Fitting a minibinder to a DUF7668 protein

A surface that mixes exposed aromatic rings with charged groups poses a chemical problem: a binder must cover the nonpolar patches without stranding the charges beside them. The target here, a DUF7668 domain-containing protein from Amycolatopsis, offered such a surface across its strands and neighbouring loops.

Target sequence: MEGRRMEDTAPREVEDLVFQAVSMLVSGDVAGLERWTGGLRMSAAQMRAALDDYDAEFVLPSKPEQMSSTDFYDAAKERPWFRVDTFLRTANGPTDLVLQLDVFQDESGRYTLLVNNIFIP

Starting minibinder, 94 residues: SAKLRELKRILLRILRYYPQPREEFLESGDYEGTEEDVREEWNRKAAFTLFVNIREEGLLGSELAREVAEEMPPKVRELFEEFVEEYEEEEAAQ

Folding the sequences together gives this model.
């Protein structure tokens, strides 16, 4: 299936990985997320500090579509590469704290991800 | 209420933050259609994001929803209102 850049919706595999990353983050498993991503852009300590600075009780939405995410295809990459910005949530609804990810396909065709930043825009 | 004021602030921040097509992507020409077609797709994404967030809080039709829509760029607002109308039609058909 060729990509549809004008209708830039991420594959289900990408959405599942984003949901998993959010799940690890809100459960406090920054060490696991660091191991998964290699800590290349953010370390576990940096992720923890960003969450603590916001001082909120984050929760995972019950359904993936309840995440306020943007994603778009990076046409400059040799293989599928999506930038995903998702707003973390509390029990009271969305927050303005953004988890920014790159989700991309490696040479084997498997998707993986990097945690680029956690910030208030 | 204080909760609704905070939610409105967050929704407006989401709206303002929502990305426009990257300059590098537009310069690449690696897309079908015009630059305006690409910008329309981003407007649609912004509108949909706000629609989902307002819908999931149970606030479609509320004063908060109207206030947020007033802050949208005209093209984003038009698309947002189309999403709301389509949703209301689907609800009425059930």
């Amino acid at each position: 299936m060729e990509g549809r850049r004008m209708e830039d919706t991420a594959p289900r595999e990408v959405e599942d990985l984003v949901f998993q990353a959010v799940s690890m983050l809100v459960s406090g498993d920054v060490a696991g997320l660091e191991r998964w991503t290699g800590g290349l852009r953010m370390s576990a300590a940096q992720m923890r500090a960003a969450l603590d600075d916001y001082d909120a009780e984050f929760v995972l939405p019950s359904k993936p579509e309840q995440m306020s995410s943007t994603d778009f295809y990076d046409a400059a990459k040799e293989r599928p590469w999506f930038r995903v910005d998702t707003f973390l949530r509390t029990a009271n609804g969305p927050t303005d704290l953004v988890l920014q990810l790159d989700v991309f396909q490696d040479e084997s065709g498997r998707y993986t991800l990097l945690v680029n930043n956690i910030f208030i825009p | 209420s204080a909760k609704l004021r905070e939610l409105k602030r967050i929704l407006l921040r989401i709206l303002r933050y929502y990305p426009q097509p990257r300059e590098e992507f537009l310069e690449s020409g690696d897309y079908e259609g015009t630059e305006e077609d690409v910008r329309e797709e981003w407007n649609r994404k912004a509108a949909f994001t706000l629609f989902v967030n307002i819908r999931e809080e149970g606030l479609l039709g509320s004063e908060l929803a109207r206030e947020v829509a007033e802050e949208m760029p005209p093209k984003v607002r038009e698309l947002f209102e189309e999403f709301v109308e389509e949703y209301e039609e689907e609800e009425a058909a059930q």

All structures and changes in binding were computed, and none was measured in the laboratory. Each trial made one or two replacements in the binder and was compared with the parent, the best design up to that point. The starting design had no reliably placed pose on the target.

Trial 1 evaluated leucine 7 to proline with glutamate 32 to aspartate, and the result was a looser predicted binder than the parent. Neither version docked reliably, so contacts offered no explanation. Proline tends to disrupt helices, and position 7 lay in the first helix, but the loop replacement at 32 could also have mattered.

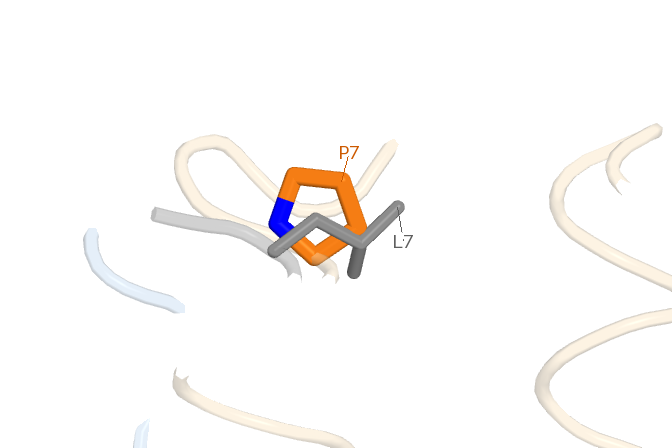
Leucine 7 to proline, with no target residue near enough to draw; in the close-ups, old side chains are gray, new ones orange and target residues blue. In every panel, a dashed line is a polar contact in that particular model; the text counts only contacts that most of the models share.

Trial 2 entered asparagine 53 to leucine, and the computed effect was unfavorable. A polar amide in the second helix became a hydrocarbon, but without a dependable pose its surroundings were unknown.

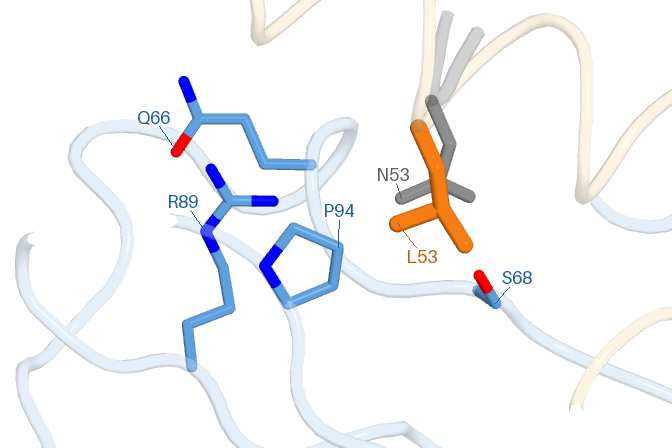
Asparagine 53 to leucine, with target Gln66, Ser68, Arg89 and Pro94.

When the binder took on tyrosine 17 to phenylalanine in trial 3, its predicted engagement was impaired. Only a hydroxyl was removed from this first-helix residue. It might have had a polar partner, though both poses were too uncertain to tell.

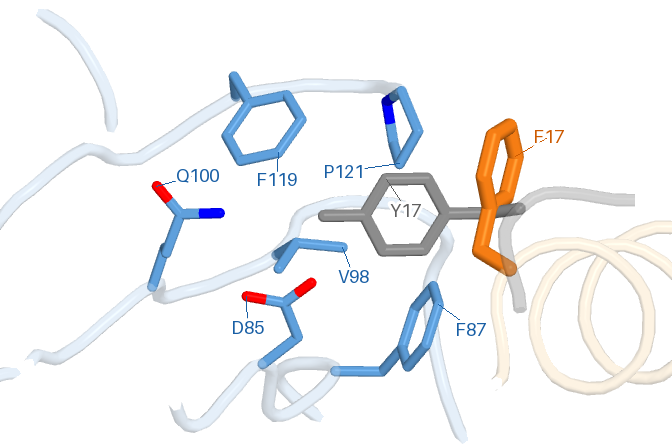
Tyrosine 17 to phenylalanine, with target Asp85, Phe87, Val98, Gln100, Phe119 and Pro121.

Trial 4 looked at leucine 7 to alanine, and the prediction was reduced binding. Alanine suits helices, so lost nonpolar bulk was a likelier cause than a broken helix, although the placement remained unresolved.

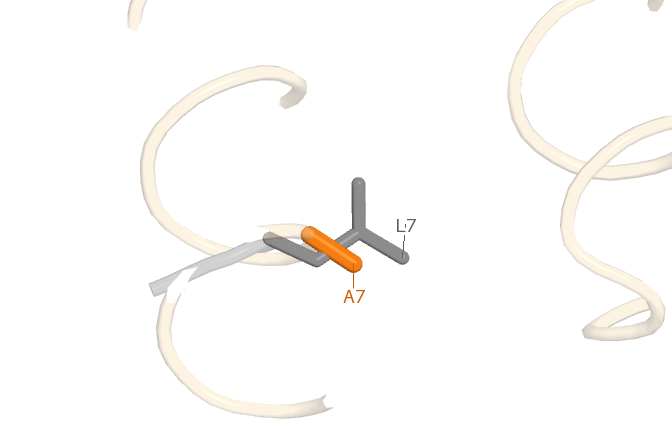
Leucine 7 to alanine, with no target residue close enough to appear.

In trial 5, the model suggested that valine 52 to histidine hindered recognition. A small nonpolar group in the second helix became a polar ring, again with no trustworthy contacts to interpret. The starting design remained the parent.

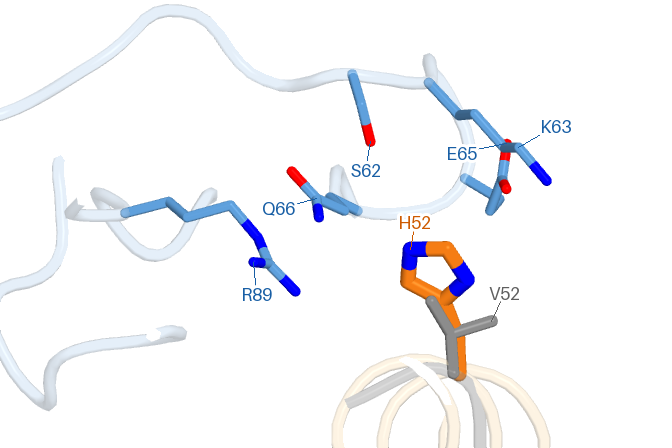
Valine 52 to histidine, with target Ser62, Lys63, Glu65, Gln66 and Arg89.

Trial 6 evaluated proline 21 to lysine, which gave a tighter predicted binder. A defined pose appeared, in which Lys21, in the first helix, formed a salt bridge with Asp85 on a target strand. The new charge pair probably helped locate the binder, and removing proline may also have steadied the helix. This design became the parent.

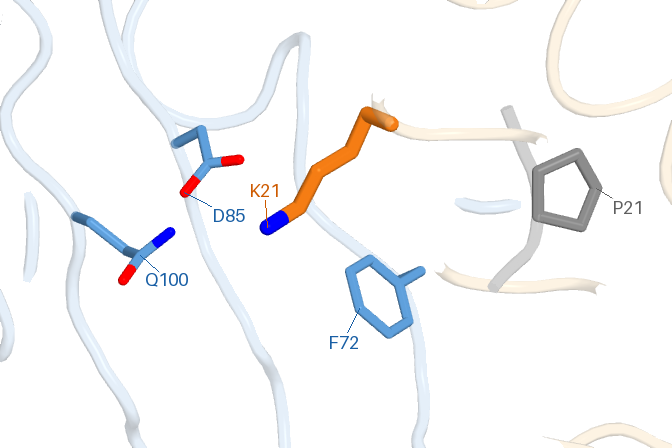
Proline 21 to lysine, with target Phe72, Asp85 and Gln100.

Trial 7 combined isoleucine 10 to tyrosine with tyrosine 18 to histidine, and the computed effect was strongly unfavorable. In the parent's first helix, Ile10 had rested against target Thr95, while Tyr18 had grazed target Phe87. The variant lost its defined pose. Crowding at 10 and a smaller, more polar ring at 18 were both possible causes.

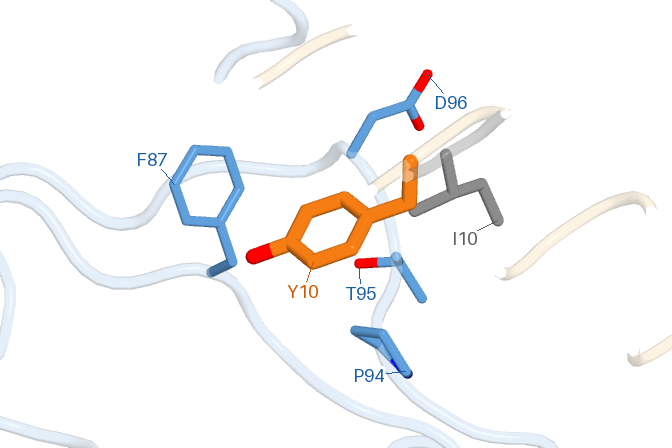
Isoleucine 10 to tyrosine, with target Phe87, Pro94, Thr95 and Asp96.

With glutamate 41 to histidine in trial 8, predicted engagement was greatly enhanced. Glu41, in the second helix, had sat near target Asp8, placing two negative charges together. His41 instead lay against target Met6 and Glu7. The binder also shifted, bringing its Ile14, Tyr18 and Phe25 against target Pro94, Phe87 and Arg4, respectively. Relief of the repulsion plausibly allowed this closer fit, and His41 was carried forward.

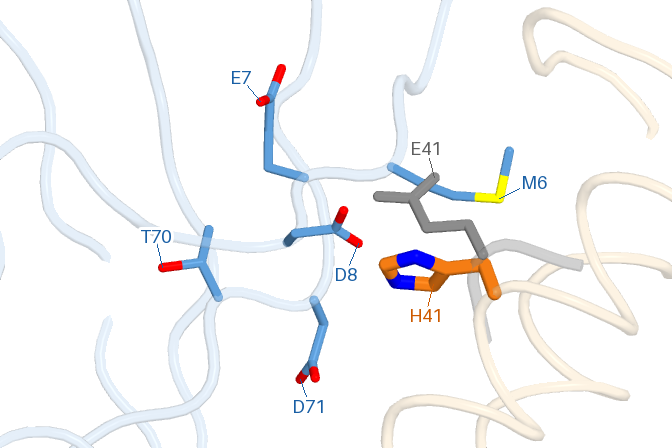
Glutamate 41 to histidine, with target Met6, Glu7, Asp8, Thr70 and Asp71.

Trial 9 looked at tyrosine 17 to leucine together with histidine 41 to lysine, and the prediction was sharply reduced binding. Tyr17 had hydrogen-bonded to target Asp85 and nestled among that residue, Phe87, Phe119 and Pro121. Leucine offered neither a ring nor a hydroxyl, while lysine removed the ring that had met target Met6 and Glu7. No reliable pose survived, and the two effects could not be separated.

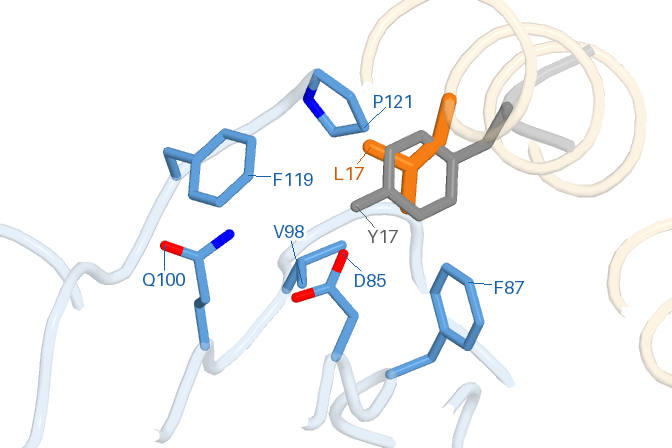
Tyrosine 17 to leucine, with target Asp85, Phe87, Val98, Gln100, Phe119 and Pro121.

In trial 10, the model suggested that glutamate 57 to glutamine left recognition about the same. Glu57, in the second helix, had formed a salt bridge with target Arg89, whereas Gln57 only brushed the target loop at Asn92, Gly93 and Pro94. Binder Arg13 gained contact with target Pro121, while contacts with target Glu7 and Gln66 were lost elsewhere. The salt bridge thus seemed dispensable, and the parent was retained.

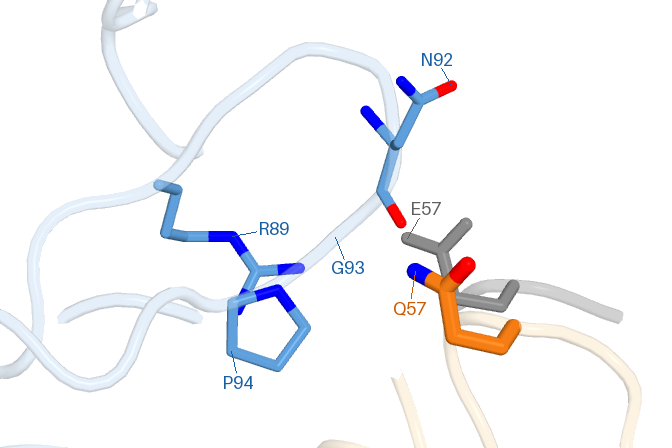
Glutamate 57 to glutamine, with target Arg89, Asn92, Gly93 and Pro94.

Trial 11 evaluated isoleucine 10 to histidine with arginine 55 to tryptophan, giving a much looser predicted binder. Ile10 had lain against target Pro94 and Thr95, and Arg55, in the second helix, had paired with target Glu65. The variant had no settled pose. As in trial 7, a ring at 10 accompanied a large loss, but removal of the charge pair could equally have been responsible.

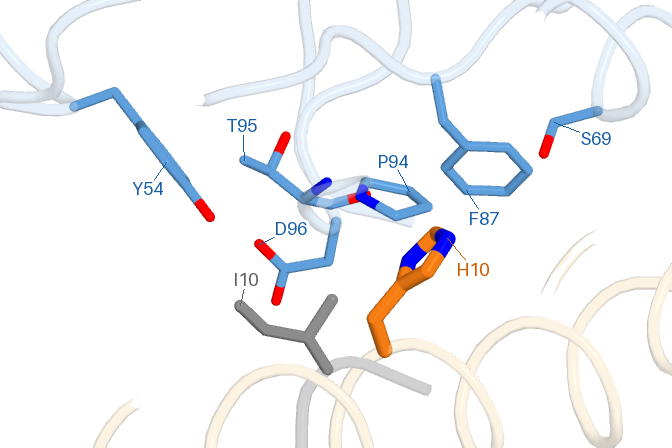
Isoleucine 10 to histidine, with target Tyr54, Ser69, Phe87, Pro94, Thr95 and Asp96.

Trial 12 entered tyrosine 17 to histidine alone, and the computed effect was strongly unfavorable. His17 kept none of tyrosine's contacts steadily. The binder moved, its Ile10 and Ile14 leaving target Pro94 and its Tyr18 leaving target Phe87. Taken with the phenylalanine and leucine variants, this suggested that the position needed both a large ring and a hydroxyl able to reach target Asp85.

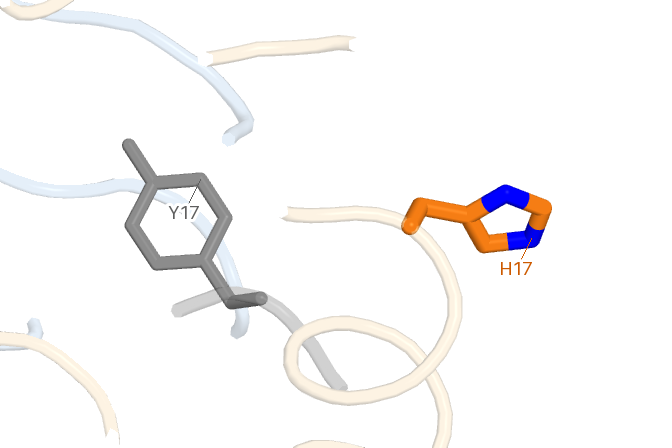
Tyrosine 17 to histidine, with no target residue within drawing distance.

When the binder took on leucine 11 to lysine and glutamate 56 to aspartate in trial 13, predicted engagement was severely impaired. Leu11, in the first helix, had just reached target Pro94. Glu56, in the second, had hydrogen-bonded to target Ser62 and leaned on Lys63 and Gln66. The pose became uncertain, perhaps because lysine disturbed nonpolar packing or because the shorter aspartate fell short of its partners.

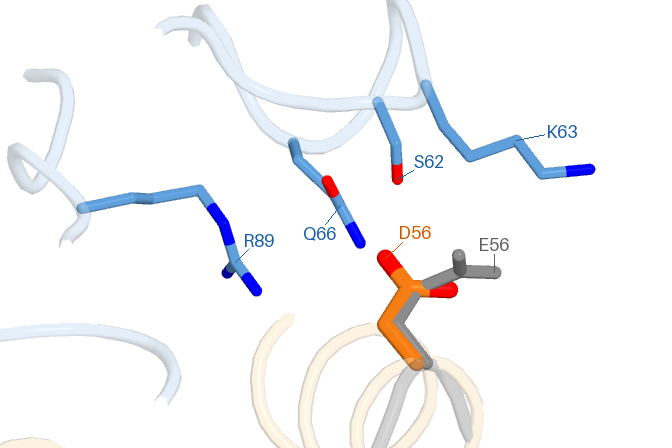
Glutamate 56 to aspartate, with target Ser62, Lys63, Gln66 and Arg89.

Trial 14 looked at isoleucine 14 to leucine, and the prediction was greatly reduced binding. Ile14 had spanned target Phe87 and Pro94, but Leu14 met only Phe87. Binder Tyr17 also lost target Phe119, and Tyr18 lost Phe87. Since these isomers differ only in branching, shape probably mattered here beyond hydrophobicity.

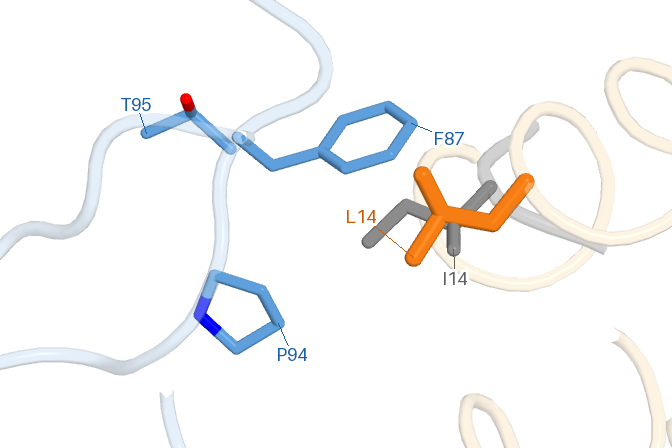
Isoleucine 14 to leucine, with target Phe87, Pro94 and Thr95.

In trial 15, the model suggested that glutamine 20 to arginine with asparagine 53 to leucine enhanced recognition. Gln20, in the first helix, had only skimmed the target's final residue, Pro121, whereas the longer Arg20 lay against it. Leu53 gave up asparagine's hydrogen bond to target Arg89, kept Pro94 and added Ser69. Binder Tyr18 moved from target Phe87 to hydrogen-bond with Asp71, and Trp42 gained target Tyr73, although Ile14 lost target Pro94 and Phe25 lost target Phe72.

Both replacements were carried forward, and neither could claim the gain alone. Leu53 had been predicted to hurt the starting design, so either its value depended on context or Arg20 outweighed its cost.

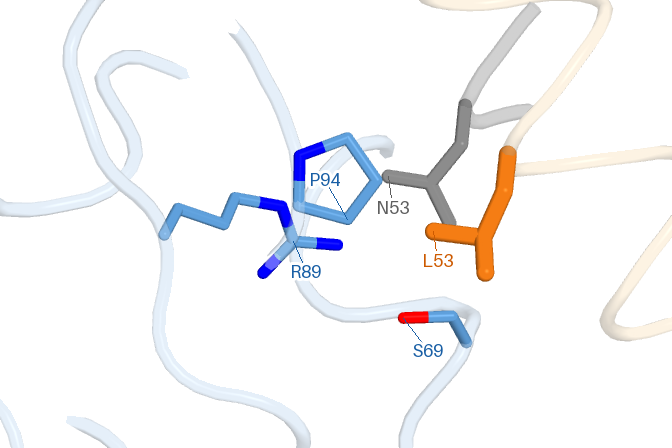
Asparagine 53 to leucine, with target Ser69, Arg89 and Pro94.

Trial 16 evaluated arginine 13 to isoleucine, which gave a far looser predicted binder. From the first helix, Arg13 had formed a salt bridge with target Asp96, hydrogen-bonded to the backbone of Pro121 and touched Ile120. Ile13 retained only simple contact with Asp96. Binder Tyr18 and Lys21 also let go of target Asp71, although His41 regained target Glu7. A short hydrocarbon apparently could not supply arginine's reach and charge.

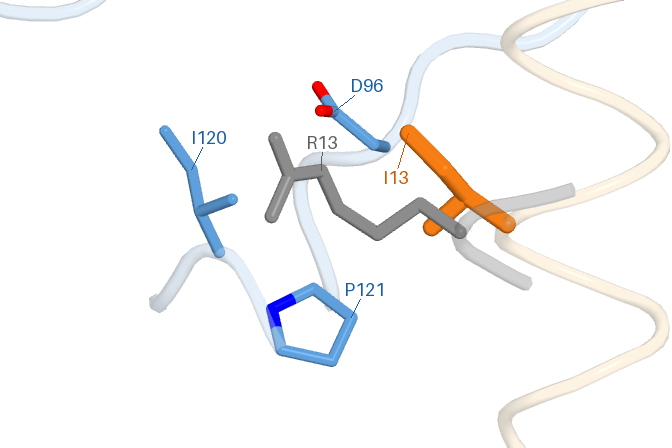
Arginine 13 to isoleucine, with target Asp96, Ile120 and Pro121.

Trial 17 paired lysine 3 to asparagine with phenylalanine 25 to tryptophan, both in the first helix, and the computed effect was unfavorable. Asn3 lost lysine's contact with target Asn92. Trp25 kept target Arg4 and Met6 but exchanged Tyr73 for Asp71. The binder gained contacts with target Arg5, Met6 and Glu7, yet Tyr18 lost target Asp71 and Arg13 lost its hydrogen bond to target Pro121. The larger ring may have displaced the helix, though neither replacement was tested alone.

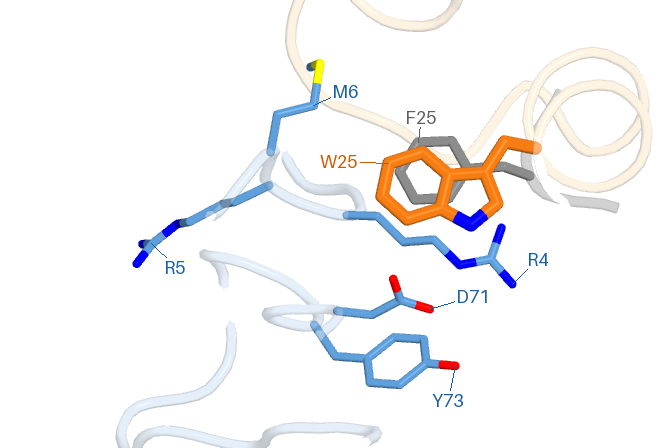
Phenylalanine 25 to tryptophan, with target Arg4, Arg5, Met6, Asp71 and Tyr73.

The best design was that of trial 15, carrying Arg20, Lys21, His41 and Leu53. It had a confidently modelled interface and far better predicted binding than the start.

Final sequence: SAKLRELKRILLRILRYYPRKREEFLESGDYEGTEEDVREHWNRKAAFTLFVLIREEGLLGSELAREVAEEMPPKVRELFEEFVEEYEEEEAAQ

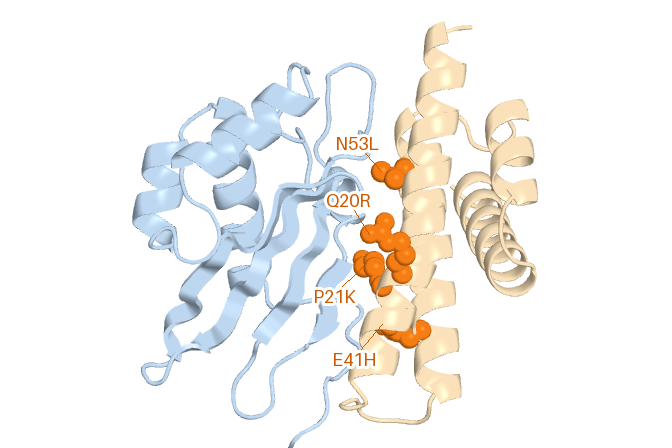
The final complex, with the target pale blue, the binder pale orange and side chains differing from the start as orange spheres.

For this target, the predictions favored a first helix that matched both the rings and the acids. Binder position 17 called for tyrosine, bonding to target Asp85 beside Phe87 and Phe119, and position 14 preferred isoleucine against Phe87. Positive side chains suited the target's carboxylates, with Arg13 at Asp96 and Lys21 at Asp71 and Asp85. In the second helix, position 41 favored histidine against target Met6, while Leu53 was supported only in company with Arg20. Binder Ile10, Tyr18, Phe25 and Glu56 also carried contacts, but were changed only in paired replacements.

The predictions argued against an acid at 41 near target Asp8, proline at 21, a short nonpolar residue at 13, and even conservative replacements at 14 and 17.